Side chain swaps in a minibinder for dephospho-CoA kinase

A tryptophan on a strand, flanked by helices and loops, is the landmark of this site on dephospho-CoA kinase from Verrucomicrobiota. Every structure and binding effect described here is computed, and none is measured in a laboratory.

The target sequence is MPVLGVTGGIATGKSSFTNFLRRELPGEFFDADACAHELLANDAGVQQAILATFGPEACDPTGKPDRPKLRALVFSDERKRHQLEGILHPAIRERWTERATPFSREGGWFVADIPLLFETRAEASFDHLVVVACSPATQRRRLAEKRGLSADLAEKILASQLDLPTKINQAHHVIWNDSTLTCLERQSRLLAGWLRARAG

The starting binder is GIEKLSFEESEEIVLENLKAADYPEIKAKVSAKKMAERGYKIQIKQLTPEEIKRLKKEIRKKAKELGMDKKVVEEFLDAIEEIAQ

Computed backbone of the complex, before any changes:
């Protein structure tokens, strides 16, 4: 069974793409952001590492990591952001690796949605790398409209990510999402059909 | 199976990828050839030689109306021809 990695920059429409793809490819879809939330809430090793690295300031009164507090701590501090990523990314990688392993014998697909795929150098883990992309102007517009972010804040967020042209250069497939949702759906169906044809 | 797109649907996807290739920050860092190879190869393989000829003509016409960079447009269209073969 092919293992598909899906990534893209902030506000590129990656979640819409994966929702369309889910309709077309039978299998398991792994969401790295959801996994991060689960690890913070329930994984003792991750929780202990967060407390040791950031102290009680990052935690709720019960000593568990507090997502809003962590977000605030790492927002404008690159060192702290890298420390948090260093705790979460190996744990998330372990989870998708475990989840992907048993799938090959019965058919279907393992699709991992990993926002920081290239930033964490995970590309070797996947048979196909898909980048959902759009123009930087569209990213800025969507950040302002959908997230309520100021222009200054949007620029800081965009600057903290590996830029989309770099991701496009490394991808096997690019899904360009500057147009309509219908155009995105068509591209999703084309890619799914192509993947199915190669698997068979 | 794979649903085949109409010519008009294929043209829309290709034009959007060409517009992306001409975007200033993209064209500074990603070649028009690579945009063609990464972004539309799948739908180009569905088109007949006659449809490829028509596609290039229509895309060139729309790119001119939009004032796109002629060098980017021609590199992109050359890549379409290569992919189709």

The binder has 85 residues, so any higher number belongs to the target, including that tryptophan, W176. At the start, binder helix 1 runs past R186, Q187 and W176, helix 2 meets P165, and helix 3 lies against I168 and V174. Each variant is built on the current lead, initially the starting binder, and compared with it.

Does N17D+A20L strengthen or weaken the complex with the target? It is predicted to weaken it greatly. In helix 1 of the lead, N17 grazes target W176 and A20 rests against it. The variant has no reliable pose, so its contacts are unknown, but leucine may be too bulky for the space alanine occupies.

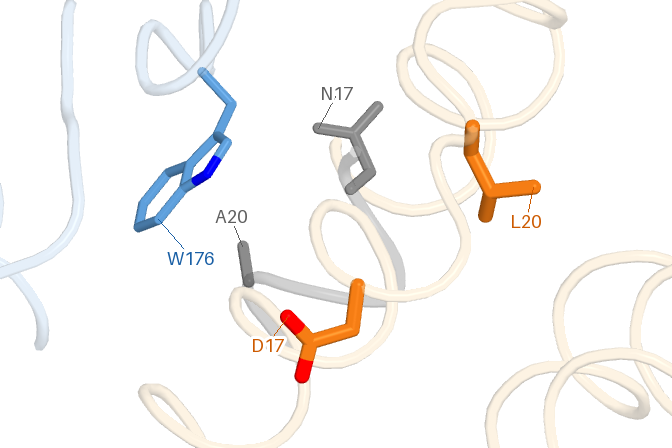
N17D+A20L near target W176, with the variant laid onto the earlier pose, old side chains in gray, new ones in orange and target residues in blue. Throughout, dashed lines are the polar contacts of just the one model drawn; some don't hold up in repeat predictions, and the text doesn't count them.

What binding outcome is expected of E9N+A20G relative to the current lead? Binding is likely to be severely impaired. Binder E9 lies against target R186 and forms a salt bridge with it, while A20 touches W176. The variant cannot be placed with confidence. Asparagine and glycine both favor helices less than the residues they replace, so together they may unsettle helix 1.

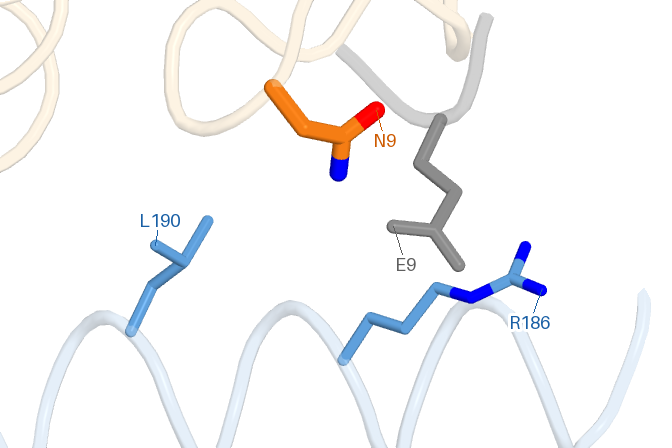
E9N near target R186 and L190, with the variant laid onto the earlier pose.

Does the Y23T+R38N variant bind less well than the current lead? No, it is predicted to bind better. In a binder loop, Y23 covers target S135 and P136, whereas T23 only brushes P136 and W176. In helix 3, N38 still meets V174 but gives up arginine's contact with H172 and its hydrogen bonds to the target backbone. Binder K34 moves its hydrogen bond from N169 to the A171 backbone, and E16 reaches D178. The smaller residues may let their neighbors settle, though neither swap can be credited alone. Both carry forward.

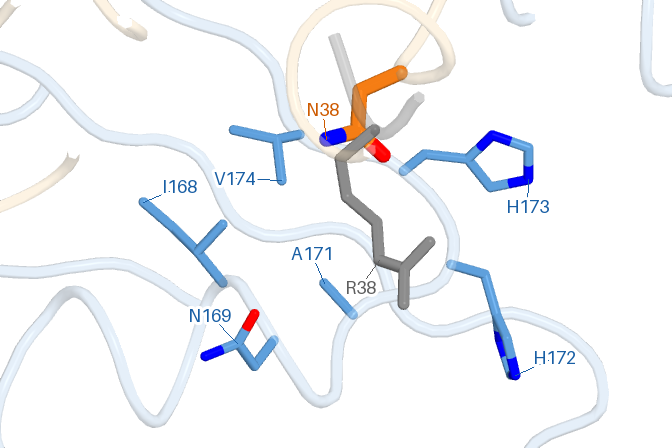
R38N beside target N169, A171, H172 and V174.

Does E12Q+E16Y sacrifice binding strength? Yes, predicted strength falls. In helix 1, E12 touches target C183 and pairs with R186, which Q12 scarcely reaches. Y16 bonds to S179 and meets C183, but lacks glutamate's contacts with W176 and D178, and binder I13 leaves Q187. The lost charge pairing, a poorer fit against the target loop, or both could be responsible.

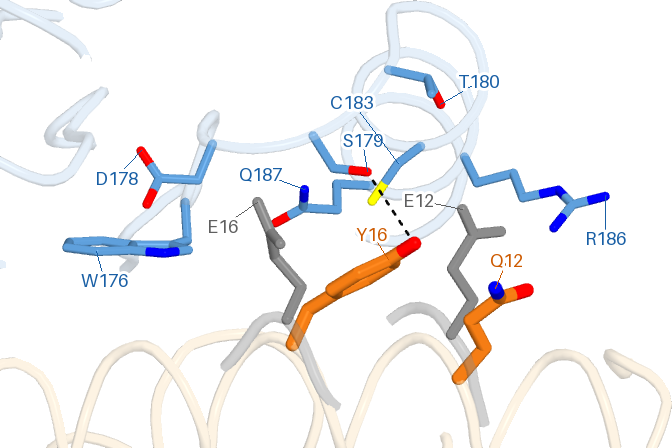
E12Q+E16Y among target W176, D178, S179, C183 and R186.

Consider E12Q+I42V. Does it raise, lower or preserve binding? It lowers modelled binding. Q12 offers target R186 a hydrogen bond in place of a salt bridge and loses C183, while binder E16 slips off D178. Loop residue 42 touches W194 either way. Since this variant and the previous one share E12Q, an acid at 12 seems useful, although the swap is not isolated.

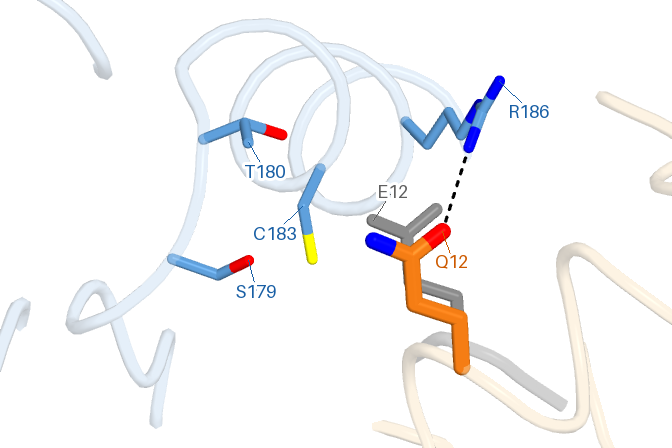
E12Q near target S179, T180, C183 and R186.

Would K29P+V30L be a step backward for this binder? Yes, computed binding worsens. In helix 2, K29 forms a salt bridge with target D163, leans on P165 and makes a backbone hydrogen bond to N169. Proline holds none of these. Next door, V30 fits against P165 and I168, while L30 merely skims N169. Proline's lack of charge and rigid backbone, together with leucine's different shape, probably loosen this patch.

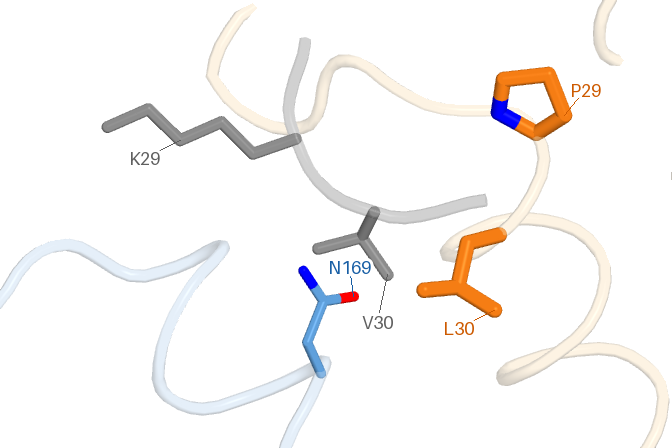
K29P+V30L near target N169, with the old binder laid onto the new pose.

Does N17Y+I42M strengthen or weaken the complex? It strengthens the predicted complex. Where N17 hardly reaches target W176 and Q187, Y17 lies against both and against V174, hydrogen bonding to Q187 and to the backbone of V174 and W176. M42 keeps isoleucine's contact with W194, and binder L5 gains R186. An aromatic ring filling underused space is the likeliest explanation, though methionine may contribute. This variant becomes the current lead.

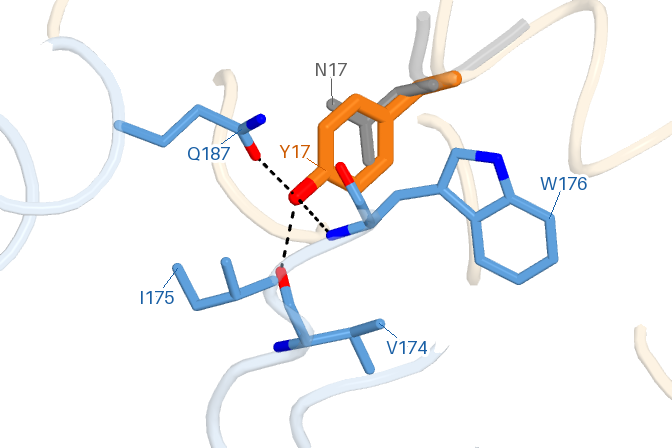
N17Y against target V174, I175, W176 and Q187.

How is A20E+E25Y expected to compare with the current lead? It likely binds far worse. In helix 2, Y25 extends the contact with target P136 to P165, I168 and W176. E20, however, brings negative charge close to D178 while still touching W176. The binder shifts, losing the E12 salt bridge to R186 and the Y17 bond to the W176 backbone. Crowding and repulsion at 20 plausibly outweigh the added packing.

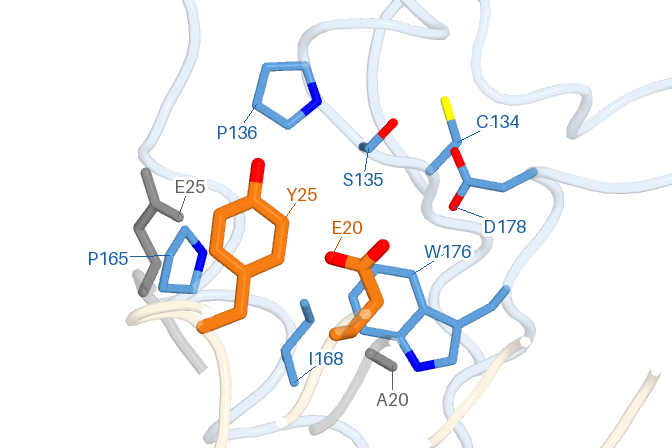
A20E+E25Y near target P136, P165, W176 and D178, with the old binder laid onto the new pose.

Does the E25W variant bind less well than the current lead? No, it is predicted to bind about as well. Binder E25 touches only target P136, and tryptophan adds S135, L164 and P165, while binder I26 trades L164 for P165. The contacts do not explain why the broader coverage brings no gain, and the swap is not kept.

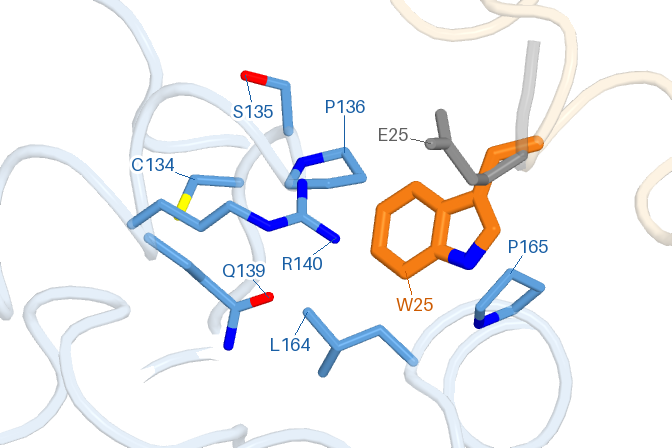
E25W beside target S135, P136, L164 and P165.

Does E9A+K29R sacrifice binding strength? No, computed strength is preserved. A9 still touches target R186 without the salt bridge. R29 retains lysine's contacts with D163, P165 and N169 and adds a hydrogen bond to T166. Either the bridge from position 9 is dispensable or arginine makes up for it. The lead is unchanged.

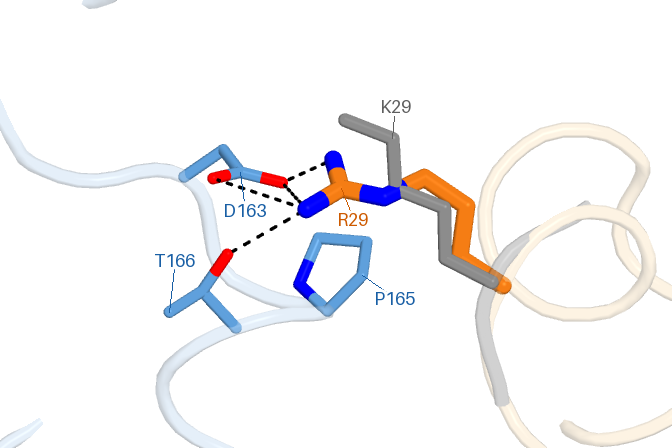
K29R near target D163, P165 and T166.

Consider E9M+A20I. Does it raise, lower or preserve binding? It lowers predicted binding sharply. M9 meets target C183 and R186 but cannot form a salt bridge, and binder E12 loses its own bridge to R186. I20 reaches S135 as well as W176, while Y17 no longer lies against Q187. A branched residue at 20 may wedge helix 1 out of place, compounding the loss of charge pairing.

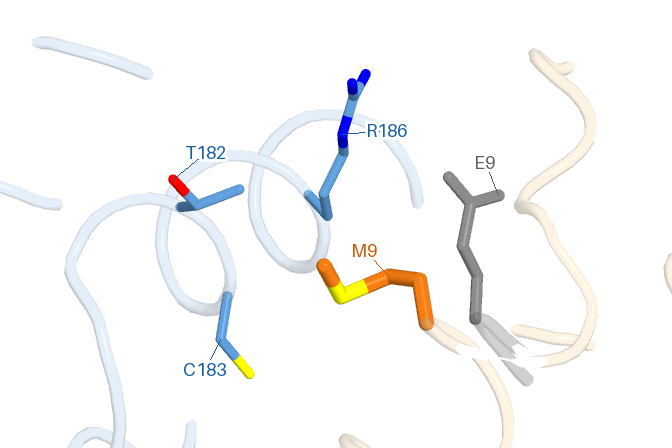
E9M beside target T182, C183 and R186.

Would E9K+A20R be a step backward? Yes, modelled binding becomes much worse. K9 replaces attraction to target R186 with a nearby like charge. R20 stays on W176 and gains a salt bridge to D178, but binder E16 leaves S179 and sits near that same acid, and Y17 loses its bond to the W176 backbone. The new bridge apparently cannot repay repulsion at 9, bulk at 20, or their combination.

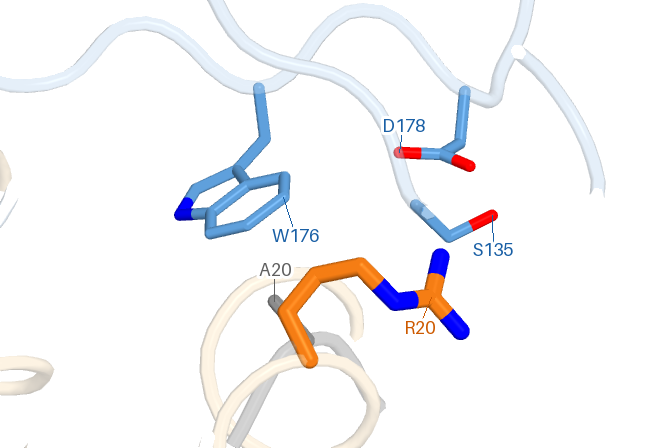
A20R near target S135, W176 and D178.

Does Y17F+E25L strengthen or weaken the complex? It is predicted to do neither. Lacking the hydroxyl, F17 loses tyrosine's hydrogen bonds and keeps only the contact with target W176. L25 spreads from P136 onto L164, P165 and W176, and the pose shifts. The ring may supply much of the value at 17, or leucine may offset the missing bonds. The lead keeps Y17 and E25.

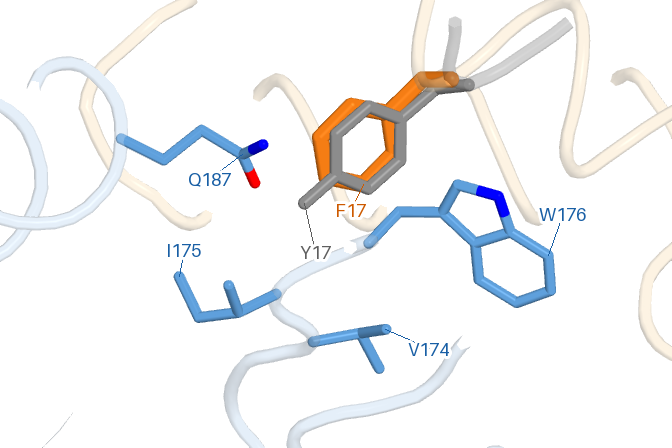
Y17F against target V174, I175, W176 and Q187.

What outcome is expected of I26S relative to the current lead? Binding is likely to be greatly impaired. From helix 2, I26 nestles against target L164 and W176. Serine makes no lasting contact, and binder Y17 also loses its packing against Q187. This lone swap suggests that the patch needs hydrophobic bulk, which a small polar residue cannot provide.

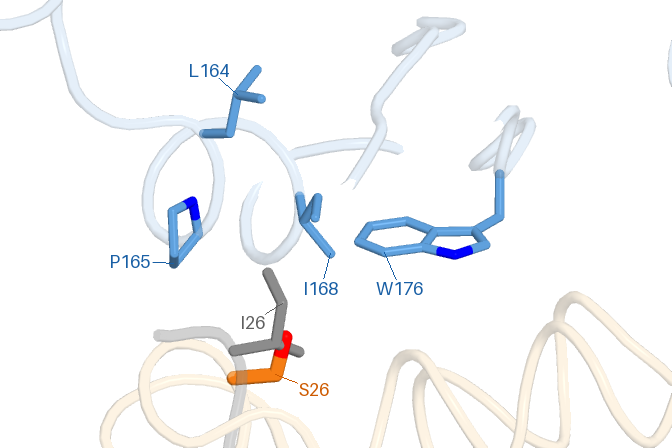
I26S among target L164, P165, I168 and W176.

Does the E16Q+E25W variant bind less well than the current lead? No, predicted binding is about equal. E16 rests on target S179, while Q16 also touches W176 and D178 and bonds to the backbone of D178 and S179. W25 adds L164, P165 and W176 to its P136 contact. As the pose shifts, binder E12 exchanges its R186 salt bridge for hydrogen bonds to S179 and T180, and L5 leaves L190. Gains and losses seem to cancel, and neither swap is kept.

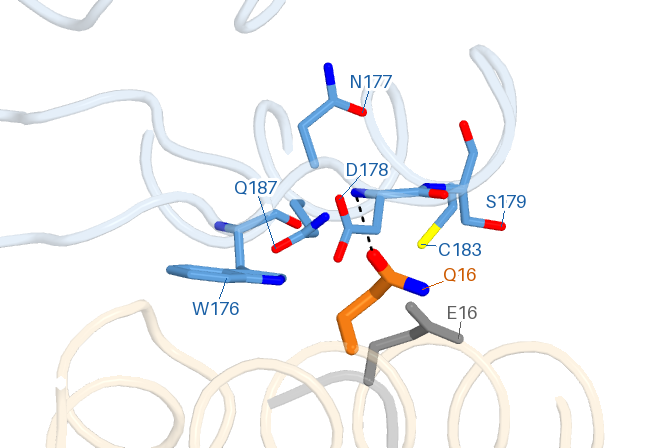
E16Q near target W176, D178 and S179.

Does N38E sacrifice binding strength? No, predicted strength improves. Like asparagine, E38 touches target V174 and bonds to its backbone, but it also reaches H173. Nearby in helix 3, K41 gains hydrogen bonds to H173 and the H172 backbone. The longer, acidic side chain may help position that lysine, outweighing the contacts lost between I26 and L164 and between K34 and N169. The swap joins the lead.

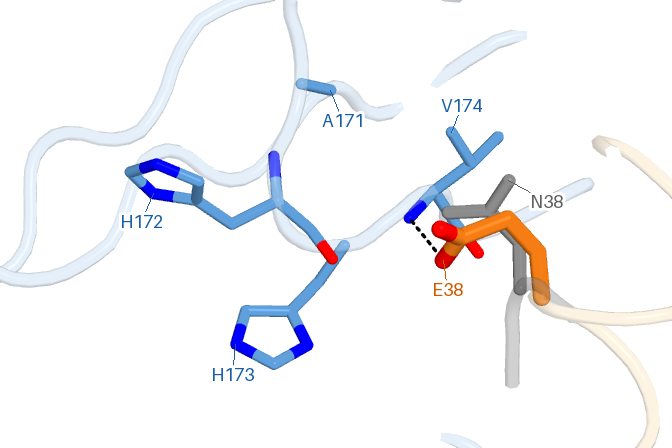
N38E beside target A171, H172, H173 and V174.

Consider A20G. Does it raise, lower or preserve binding? It preserves computed binding. Without alanine's methyl group, G20 only grazes target W176, but binder E16 gains a backbone hydrogen bond to that residue and M35 moves against it. Neighbors can apparently compensate for a smaller residue here, so the earlier E9N+A20G result may reflect E9N, the pairing or the different lead. Alanine stays.

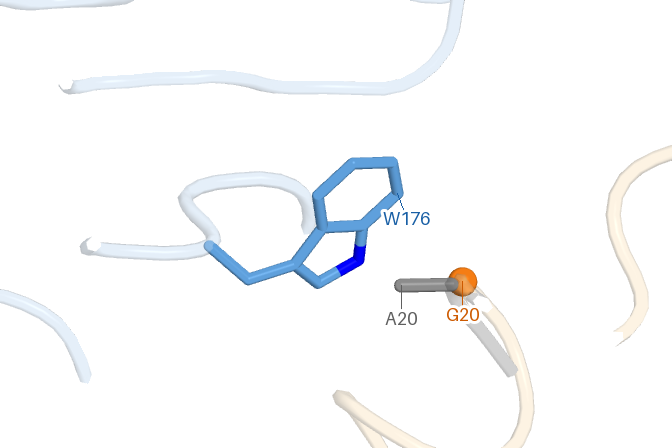
A20G next to target W176.

Would L5R+A20T be a step backward? Yes, a large one in predicted binding. Loop residue L5 sits against target R186 and L190, and A20 against W176. No dependable pose emerges for the variant, so any explanation is tentative. Arginine may repel R186, and branched threonine may crowd W176.

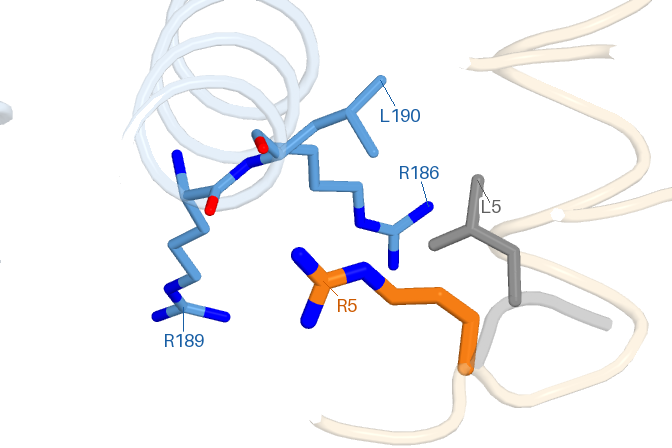
L5R near target R186, R189 and L190, with the variant laid onto the earlier pose.

The best design overall carries N17Y+Y23T+R38E+I42M, with position 38 passing through asparagine on the way. It is predicted to bind far better than the start, and its interface is modelled with confidence.

Its sequence is GIEKLSFEESEEIVLEYLKAADTPEIKAKVSAKKMAEEGYKMQIKQLTPEEIKRLKKEIRKKAKELGMDKKVVEEFLDAIEEIAQ

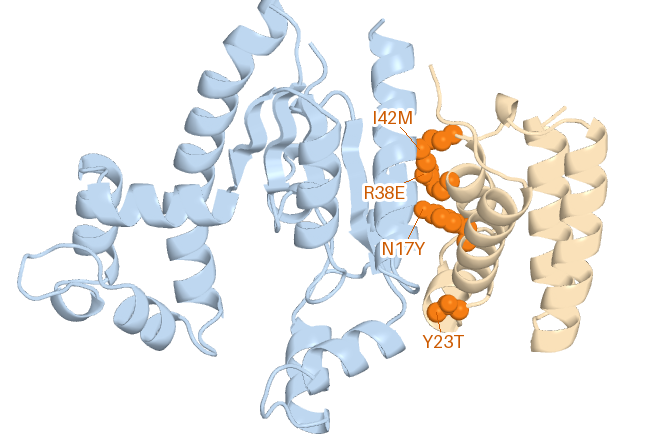
The whole final complex, with the target in pale blue, the binder in pale orange and side chains that differ from the start as orange spheres.

The predictions favor a close fit around target W176, with an aromatic ring at binder position 17, a hydrophobic residue such as isoleucine at 26, and alanine or possibly glycine at 20. Along target H172 to V174 they favor glutamate at 38, supported by K41. T23 and M42 belong to improved variants, but their separate contributions are unknown.

Toward the edges, they favor an acid at binder position 12 facing target R186, lysine or arginine at 29 facing D163, and nonpolar residues at 5, 30 and 42. Position 25 tolerates large hydrophobic residues without predicted gain, and position 9 can be alanine, at least alongside R29.

The clearest thing to avoid is anything larger than alanine at 20, since every such variant is predicted to bind far worse, although each also carries a second swap. Serine at 26 is costly on its own. The evidence from paired swaps also argues against positive charge near target R186, glutamine at binder position 12, and proline at 29 combined with leucine at 30.